Side-chain changes in a minibinder against a DUF3617 family protein

The binder covers a surface of the target, a DUF3617 family protein, where strands bearing hydrophobic side chains and threonines are bordered by loops with many polar and charged residues. The binder is a helical protein of 94 residues. Nothing here has been assayed: all structures and effects on binding are a model's predictions.

Target sequence, possibly one domain of the protein: MCFSRLRISVFFSCLMAASSAAVATQLPVRKAGHWQLTTVAATVGMKTFDACITRNDPIVTGIDKKNCTTSDVRALGDERYVDVVCTTGAGKETTSTVLTGNFSTWYRAMSKITFDPPQDGVAHMGVTIDGKYLGPDCPSNMSTGNVR

Starting binder sequence: QEEEEEIEETLEEFIELFKKYQKKIENEDDEEDIEEIKEEAKRALKKLLKKMIKYKNPKNKKEALRGVRYILSYIGATQAFEPIFEEFEEDVEQ

Each design is made from and compared with the baseline, the best design so far. The first baseline is the starting binder, which the model cannot place reliably on the target.

(1) When Ser73→Gly is put into the binder, predicted affinity for the target rises. The binder now takes a defined position, with Gly73 in helix 3 just grazing target Thr61. Glycine adds almost no contact, so removing the serine side chain may simply let the helix settle against the target. This design becomes the baseline.

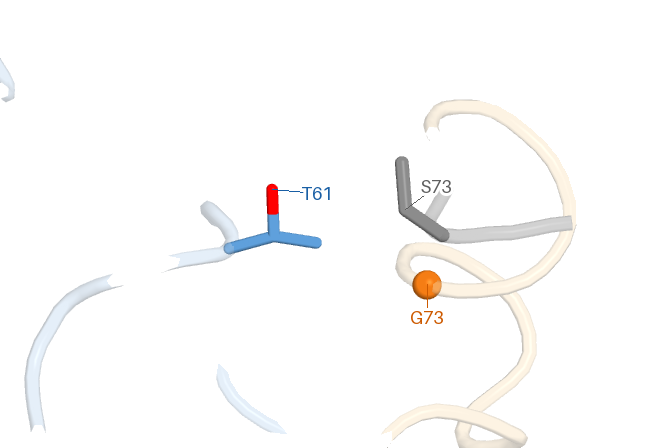
Ser73→Gly beside target Thr61, with the old side chain in gray, the new residue in orange and the target's residues in blue. These views use one predicted model apiece and draw its polar contacts as dashes; the discussion ignores those that don't recur across predictions.

(2) The binder with Leu11→Phe + Lys19→Asn + Tyr74→Ser is predicted to outbind the baseline. In helix 1, Phe11 keeps the leucine's contacts with target Val44 and Lys47 and adds Phe49, a natural partner for an aromatic ring. Position 19 makes only glancing contacts before and after. In helix 3, Ser74 retains a backbone hydrogen bond to target Arg30 but gives up the tyrosine's hydrogen bond to Ile59 and its packing against Ile59, Ala109 and Ile129. Binder Tyr70 now reaches target Ile129, perhaps compensating. No change can be credited alone, and all three are carried forward.

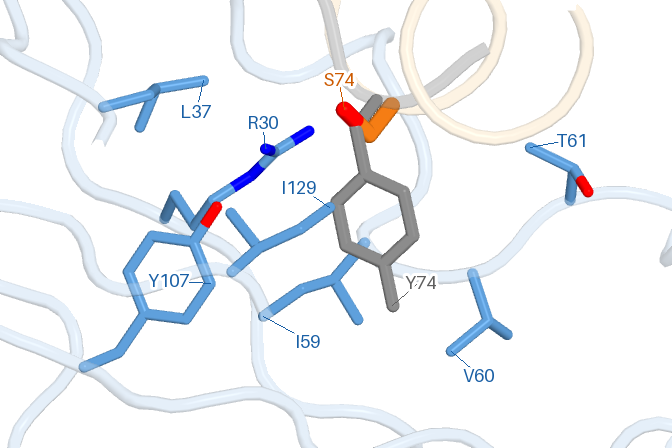
Tyr74→Ser among target Arg30, Ile59, Thr61 and Ile129.

(3) For Tyr70→Asn, the prediction is greatly reduced binding. The tyrosine, in helix 3, lies against target Thr95, Ser111, Val127 and Ile129 and hydrogen-bonds to Ser111. With asparagine, the model no longer finds a reliable placement for the binder. A short polar amide probably cannot cover this largely nonpolar patch of the strands. Tyr70 stays.

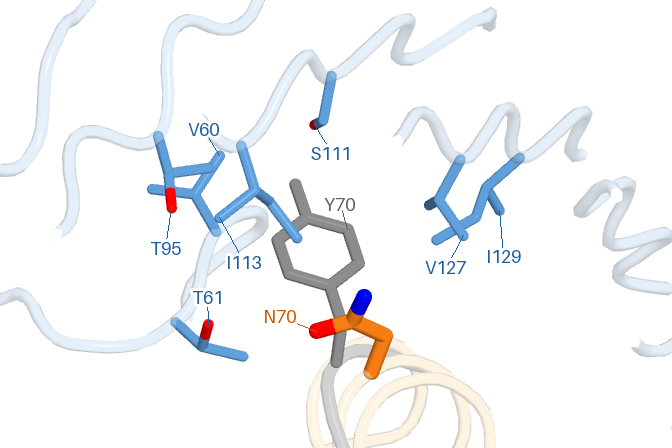
Tyr70→Asn facing target Thr95, Ser111, Val127 and Ile129.

(4) With Glu28→Ala + Lys62→Arg + Ile71→Val in the binder, computed affinity falls. Loop residue 28 loses its backbone hydrogen bond to target Arg148. In helix 3, Arg62 gains a salt bridge to target Asp120 but lacks the lysine's contact with Phe115 and hydrogen bond to Gln119. Val71 still meets target Thr39 and Phe49 but, being one carbon smaller, misses Val127. Thinner hydrophobic packing is a plausible cause, although the three effects are not separated. The baseline stands.

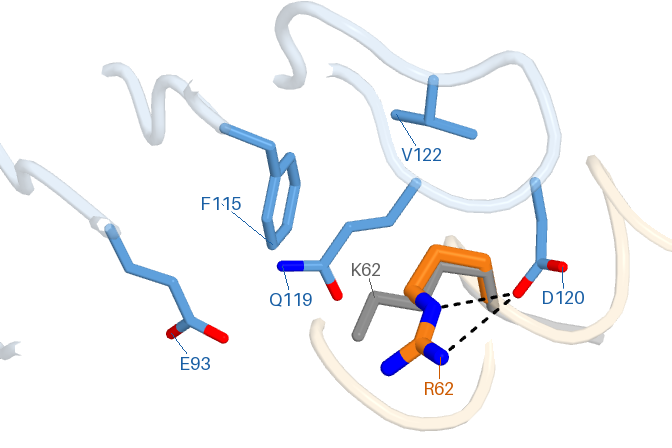
Lys62→Arg near target Phe115, Gln119, Asp120 and Val122.

(5) The binder with Glu26→Ile is predicted to outbind the baseline by a wide margin. The glutamate, in helix 1, hydrogen-bonds to target Ser143 and Thr144, whereas the isoleucine rests against Thr54, whose methyl group suits a nonpolar neighbour. The binder also shifts: its Asn19 gains a hydrogen bond to the backbone of target Asp50 and a contact with Ala51, while its Ile7, Glu8 and Lys59 lose packing. The gain may owe as much to this reseating as to the isoleucine's own contact. Ile26 is carried forward.

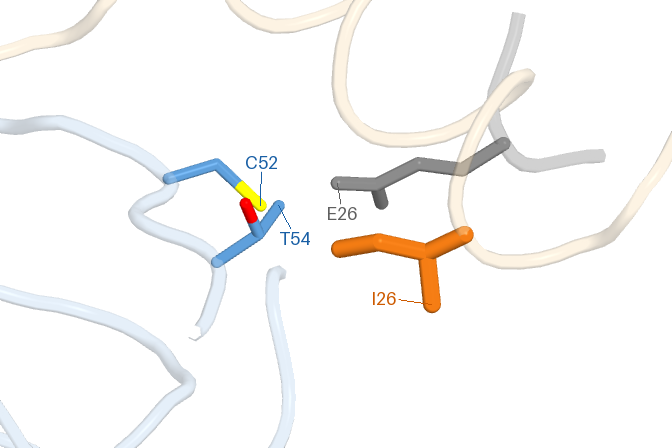
Glu26→Ile beside target Cys52 and Thr54, with the old binder laid onto the new pose.

(6) For Phe11→Asn, the prediction is reduced binding. The ring's packing against target Lys47 and Phe49 disappears, and the asparagine finds no lasting partner. The binder shifts, gaining contacts through its residues 25 and 26 but losing others with target Thr43 and Asp120. The ring may therefore help to hold the whole binder in position. Phe11 stays.

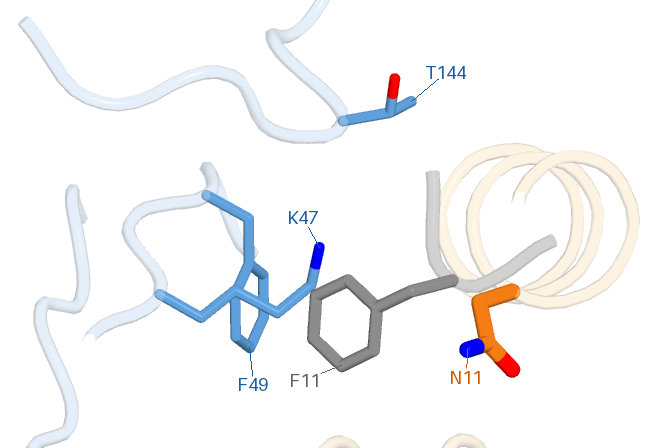
Phe11→Asn near target Lys47, Phe49 and Thr144.

(7) When Ile15→Arg + Lys62→Asn + Ser74→Trp are introduced, modelled affinity falls. Arg15, in helix 1, keeps the isoleucine's contact with target Phe49 and hydrogen-bonds to the backbone of Thr48, but brings a positive charge beside Lys47. Asn62 cannot form the lysine's salt bridge to target Asp120. Trp74 spreads over target Thr61, Thr95, Ser111, Val127 and Ile129, the patch that binder Tyr70 uses. The binder moves, and its Phe11 parts from target Phe49. The tryptophan's new contacts seemingly fail to repay these disturbances, but no single cause is isolated. None of the changes is kept.

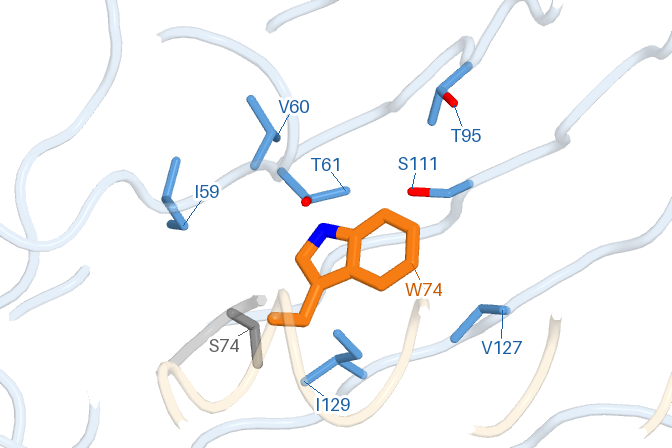
Ser74→Trp among target Thr61, Thr95, Ser111, Val127 and Ile129.

(8) The binder with Phe88→Ile roughly matches the baseline in predicted affinity. Neither side chain at this helix 4 position engages the target consistently, which probably explains why one hydrophobic residue can replace another. The baseline is retained.

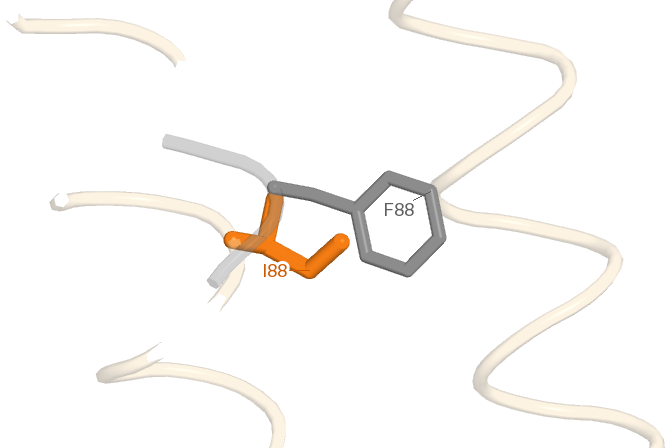
Phe88→Ile, with no target residue near enough to be drawn.

(9) For Gly76→Leu, the prediction is much weaker binding. The glycine lies in the loop after helix 3 and brushes target Asp57. The leucine makes no persistent contact, and the binder docks differently. There may be no room for a side chain here, or the turn may need backbone angles that favor glycine; the contacts do not distinguish these. Gly76 stays.

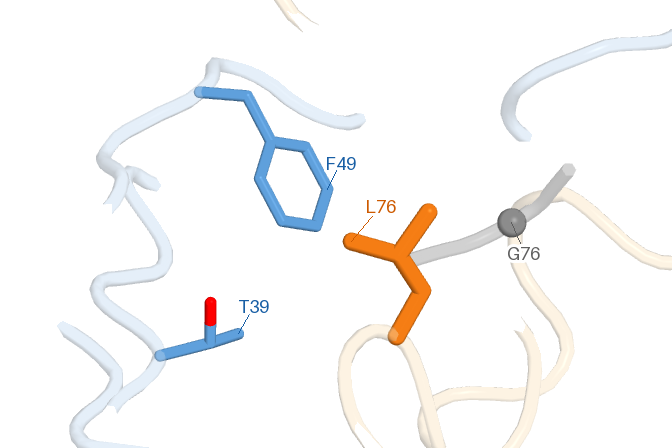
Gly76→Leu with target Thr39 and Phe49, the old binder superposed on the new pose.

(10) When Phe11→Ile is put into the binder, predicted affinity falls. Isoleucine still meets target Lys47 but does not reach Phe49, and binder Tyr70 loses its backbone hydrogen bond to target Thr61. Together with design 6, this suggests that hydrophobicity is not enough at position 11 and that the ring's reach to target Phe49 matters. The change is dropped.

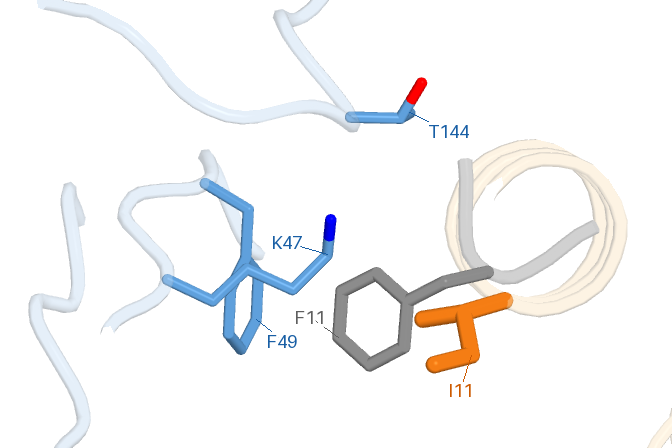
Phe11→Ile near target Lys47, Phe49 and Thr144.

(11) The binder with Glu93→Asn is expected to bind about as well as the baseline. This glutamate, at the end of helix 4, only skims target Ala90 and Gln119, and the asparagine skims Gln119 alone. Charge appears to matter little at so peripheral a position. The baseline is unchanged.

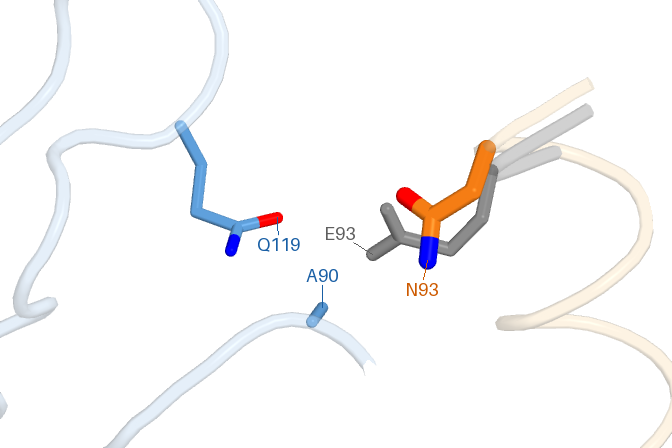
Binder Glu93→Asn near target Ala90 and Gln119.

(12) For Glu8→Ser, the prediction is little effect on binding. A salt bridge from helix 1 to target Lys47 becomes a hydrogen bond to the same residue. Either a neutral polar partner suffices or this pairing contributes little. Glu8 stays.

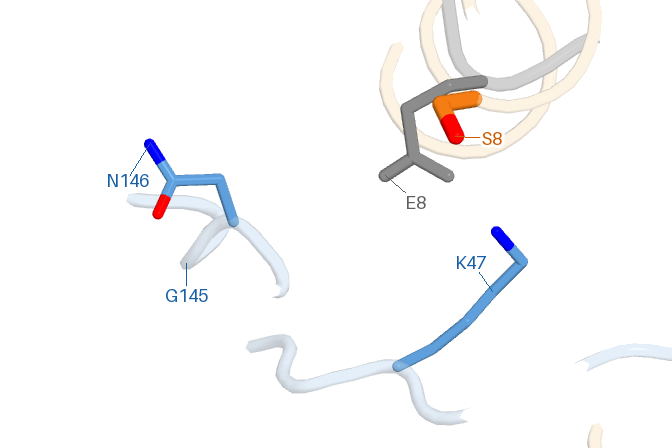
Glu8→Ser beside target Lys47, Gly145 and Asn146.

(13) With Tyr70→His in the binder, computed affinity holds about level. Histidine keeps the contacts with target Ile113 and Val127, loses those with Thr61 and Thr95, and both touches and hydrogen-bonds to Ser111. Set against the asparagine of design 3, this suggests that the site wants a flat ring, perhaps one with a polar group. The baseline keeps Tyr70.

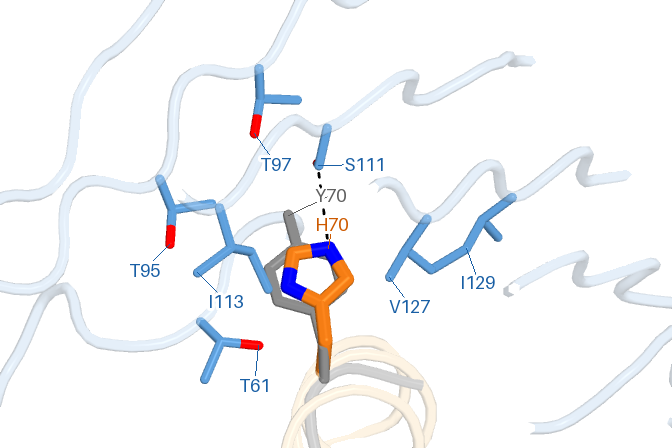
Tyr70→His facing target Thr61, Thr95, Ser111, Ile113 and Val127.

(14) The binder with Glu63→His about equals the baseline in modelled affinity. Both residues, in helix 3, lie against target Thr43 and Met125. Histidine adds a backbone hydrogen bond to target Thr43 and reaches Phe115, Gln119 and Val122. The contacts do not explain why this broader footprint brings no gain. The change is not adopted.

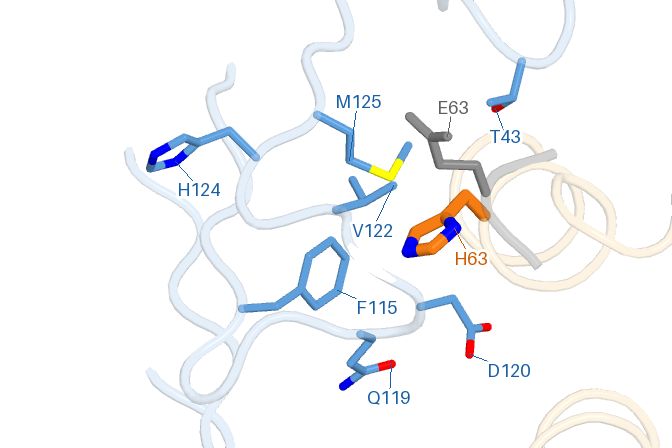
Glu63→His among target Thr43, Phe115, Gln119, Val122 and Met125.

(15) For Gln22→Lys + Lys62→Leu + Arg66→Lys, the prediction is enhanced binding. Lys22, in helix 1, keeps the hydrogen bond to the backbone of target Cys52 and turns a hydrogen bond with Asp57 into a salt bridge. Leu62 gives up the salt bridge to target Asp120 and lies against Gln119 and Asp120. Lys66, in helix 3, preserves the salt bridge to target Glu93 and the contact with Phe115, but leaves Met125. Binder Ile75 also gains packing with target Ile53, and binder Gln79 a hydrogen bond to the backbone of target Asn56. The new charge pair may contribute, but it is not tested alone. All three changes are carried forward.

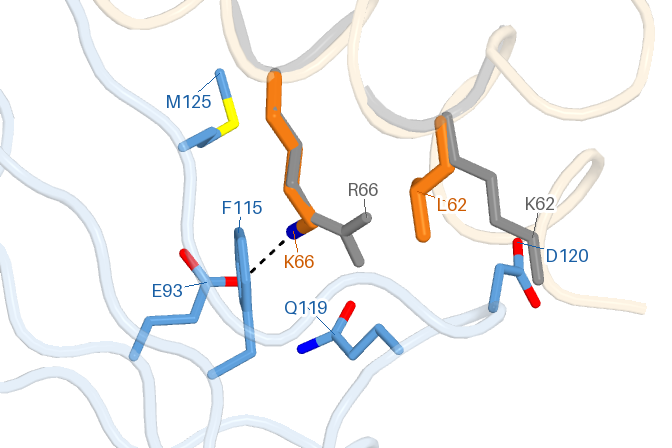
Arg66→Lys + Lys62→Leu near target Glu93, Phe115, Gln119, Asp120 and Met125.

(16) When Lys20→Glu + Pro58→Lys + Gly67→Ala are introduced, predicted affinity stays about the same. Position 20, in helix 1, trades a faint contact with target Thr144 for packing against Asn141. Lys58, in a loop, just reaches target Asp120. In helix 3, Ala67 sets its methyl group against target Val44, which the glycine only grazes. These small additions may be neutral or may offset one another. The baseline stands.

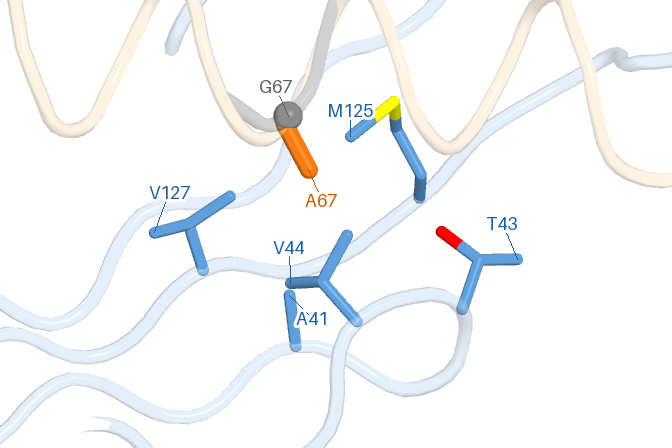
Gly67→Ala near target Thr43, Val44, Met125 and Val127.

(17) The binder with Pro58→Lys alone is predicted to be on a par with the baseline. The proline has no consistent partner, whereas the lysine lies against target Asp120 without forming a salt bridge. Binder Lys59 gains contacts with target Gly121 and Val122, but binder Lys56 and Ala64 lose hydrogen bonds to target Thr43, so gains and losses may cancel. Pro58 stays.

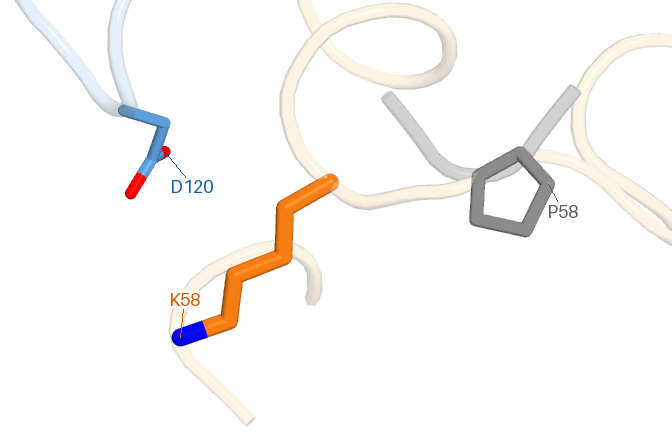
Pro58→Lys beside target Asp120, with the old binder laid onto the new pose.

The best overall is design 15, which has a confidently modelled interface and is predicted to bind far better than the starting binder. It carries Leu11→Phe + Lys19→Asn + Gln22→Lys + Glu26→Ile + Lys62→Leu + Arg66→Lys + Ser73→Gly + Tyr74→Ser.

Final binder sequence: QEEEEEIEETFEEFIELFNKYKKKIINEDDEEDIEEIKEEAKRALKKLLKKMIKYKNPKNKLEALKGVRYILGSIGATQAFEPIFEEFEEDVEQ

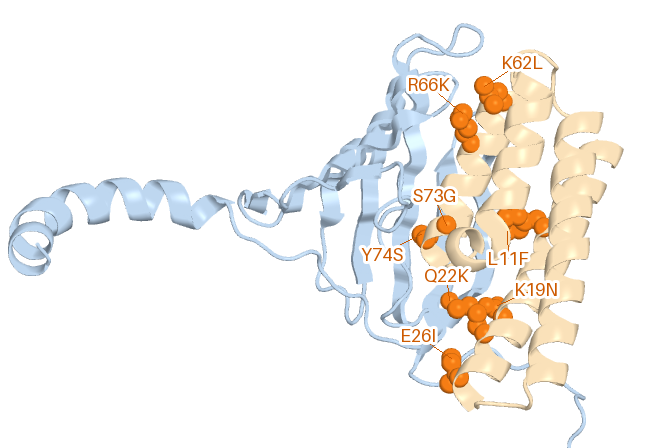
The final complex, with the target in pale blue, the binder in pale orange and the side chains that differ from the start as orange spheres.

Against this target, the predictions favor two aromatic anchors on the binder: phenylalanine at position 11, reaching target Lys47 and Phe49, and tyrosine or histidine at position 70, over target Ser111, Ile113 and Val127. They also favor isoleucine over glutamate at position 26, beside target Thr54, and glycine at positions 73 and 76. In the best model, binder Ile15, Ile71 and Ile75 complete a hydrophobic cluster around target Phe49.

Polar contacts surround these anchors, though their individual worth is less certain. Binder Asn19 and Lys22 hydrogen-bond to the target's backbone at Cys52, lysines 22 and 66 pair with target Asp57 and Glu93, and binder Glu82 and Glu86 pair with target Lys65. Binder positions 8, 58, 63, 88 and 93 tolerate the replacements tried, without predicted gain. The predictions argue against replacing either ring with a small polar residue, using isoleucine at position 11, adding bulk at position 76, or assuming that more contacts mean tighter binding.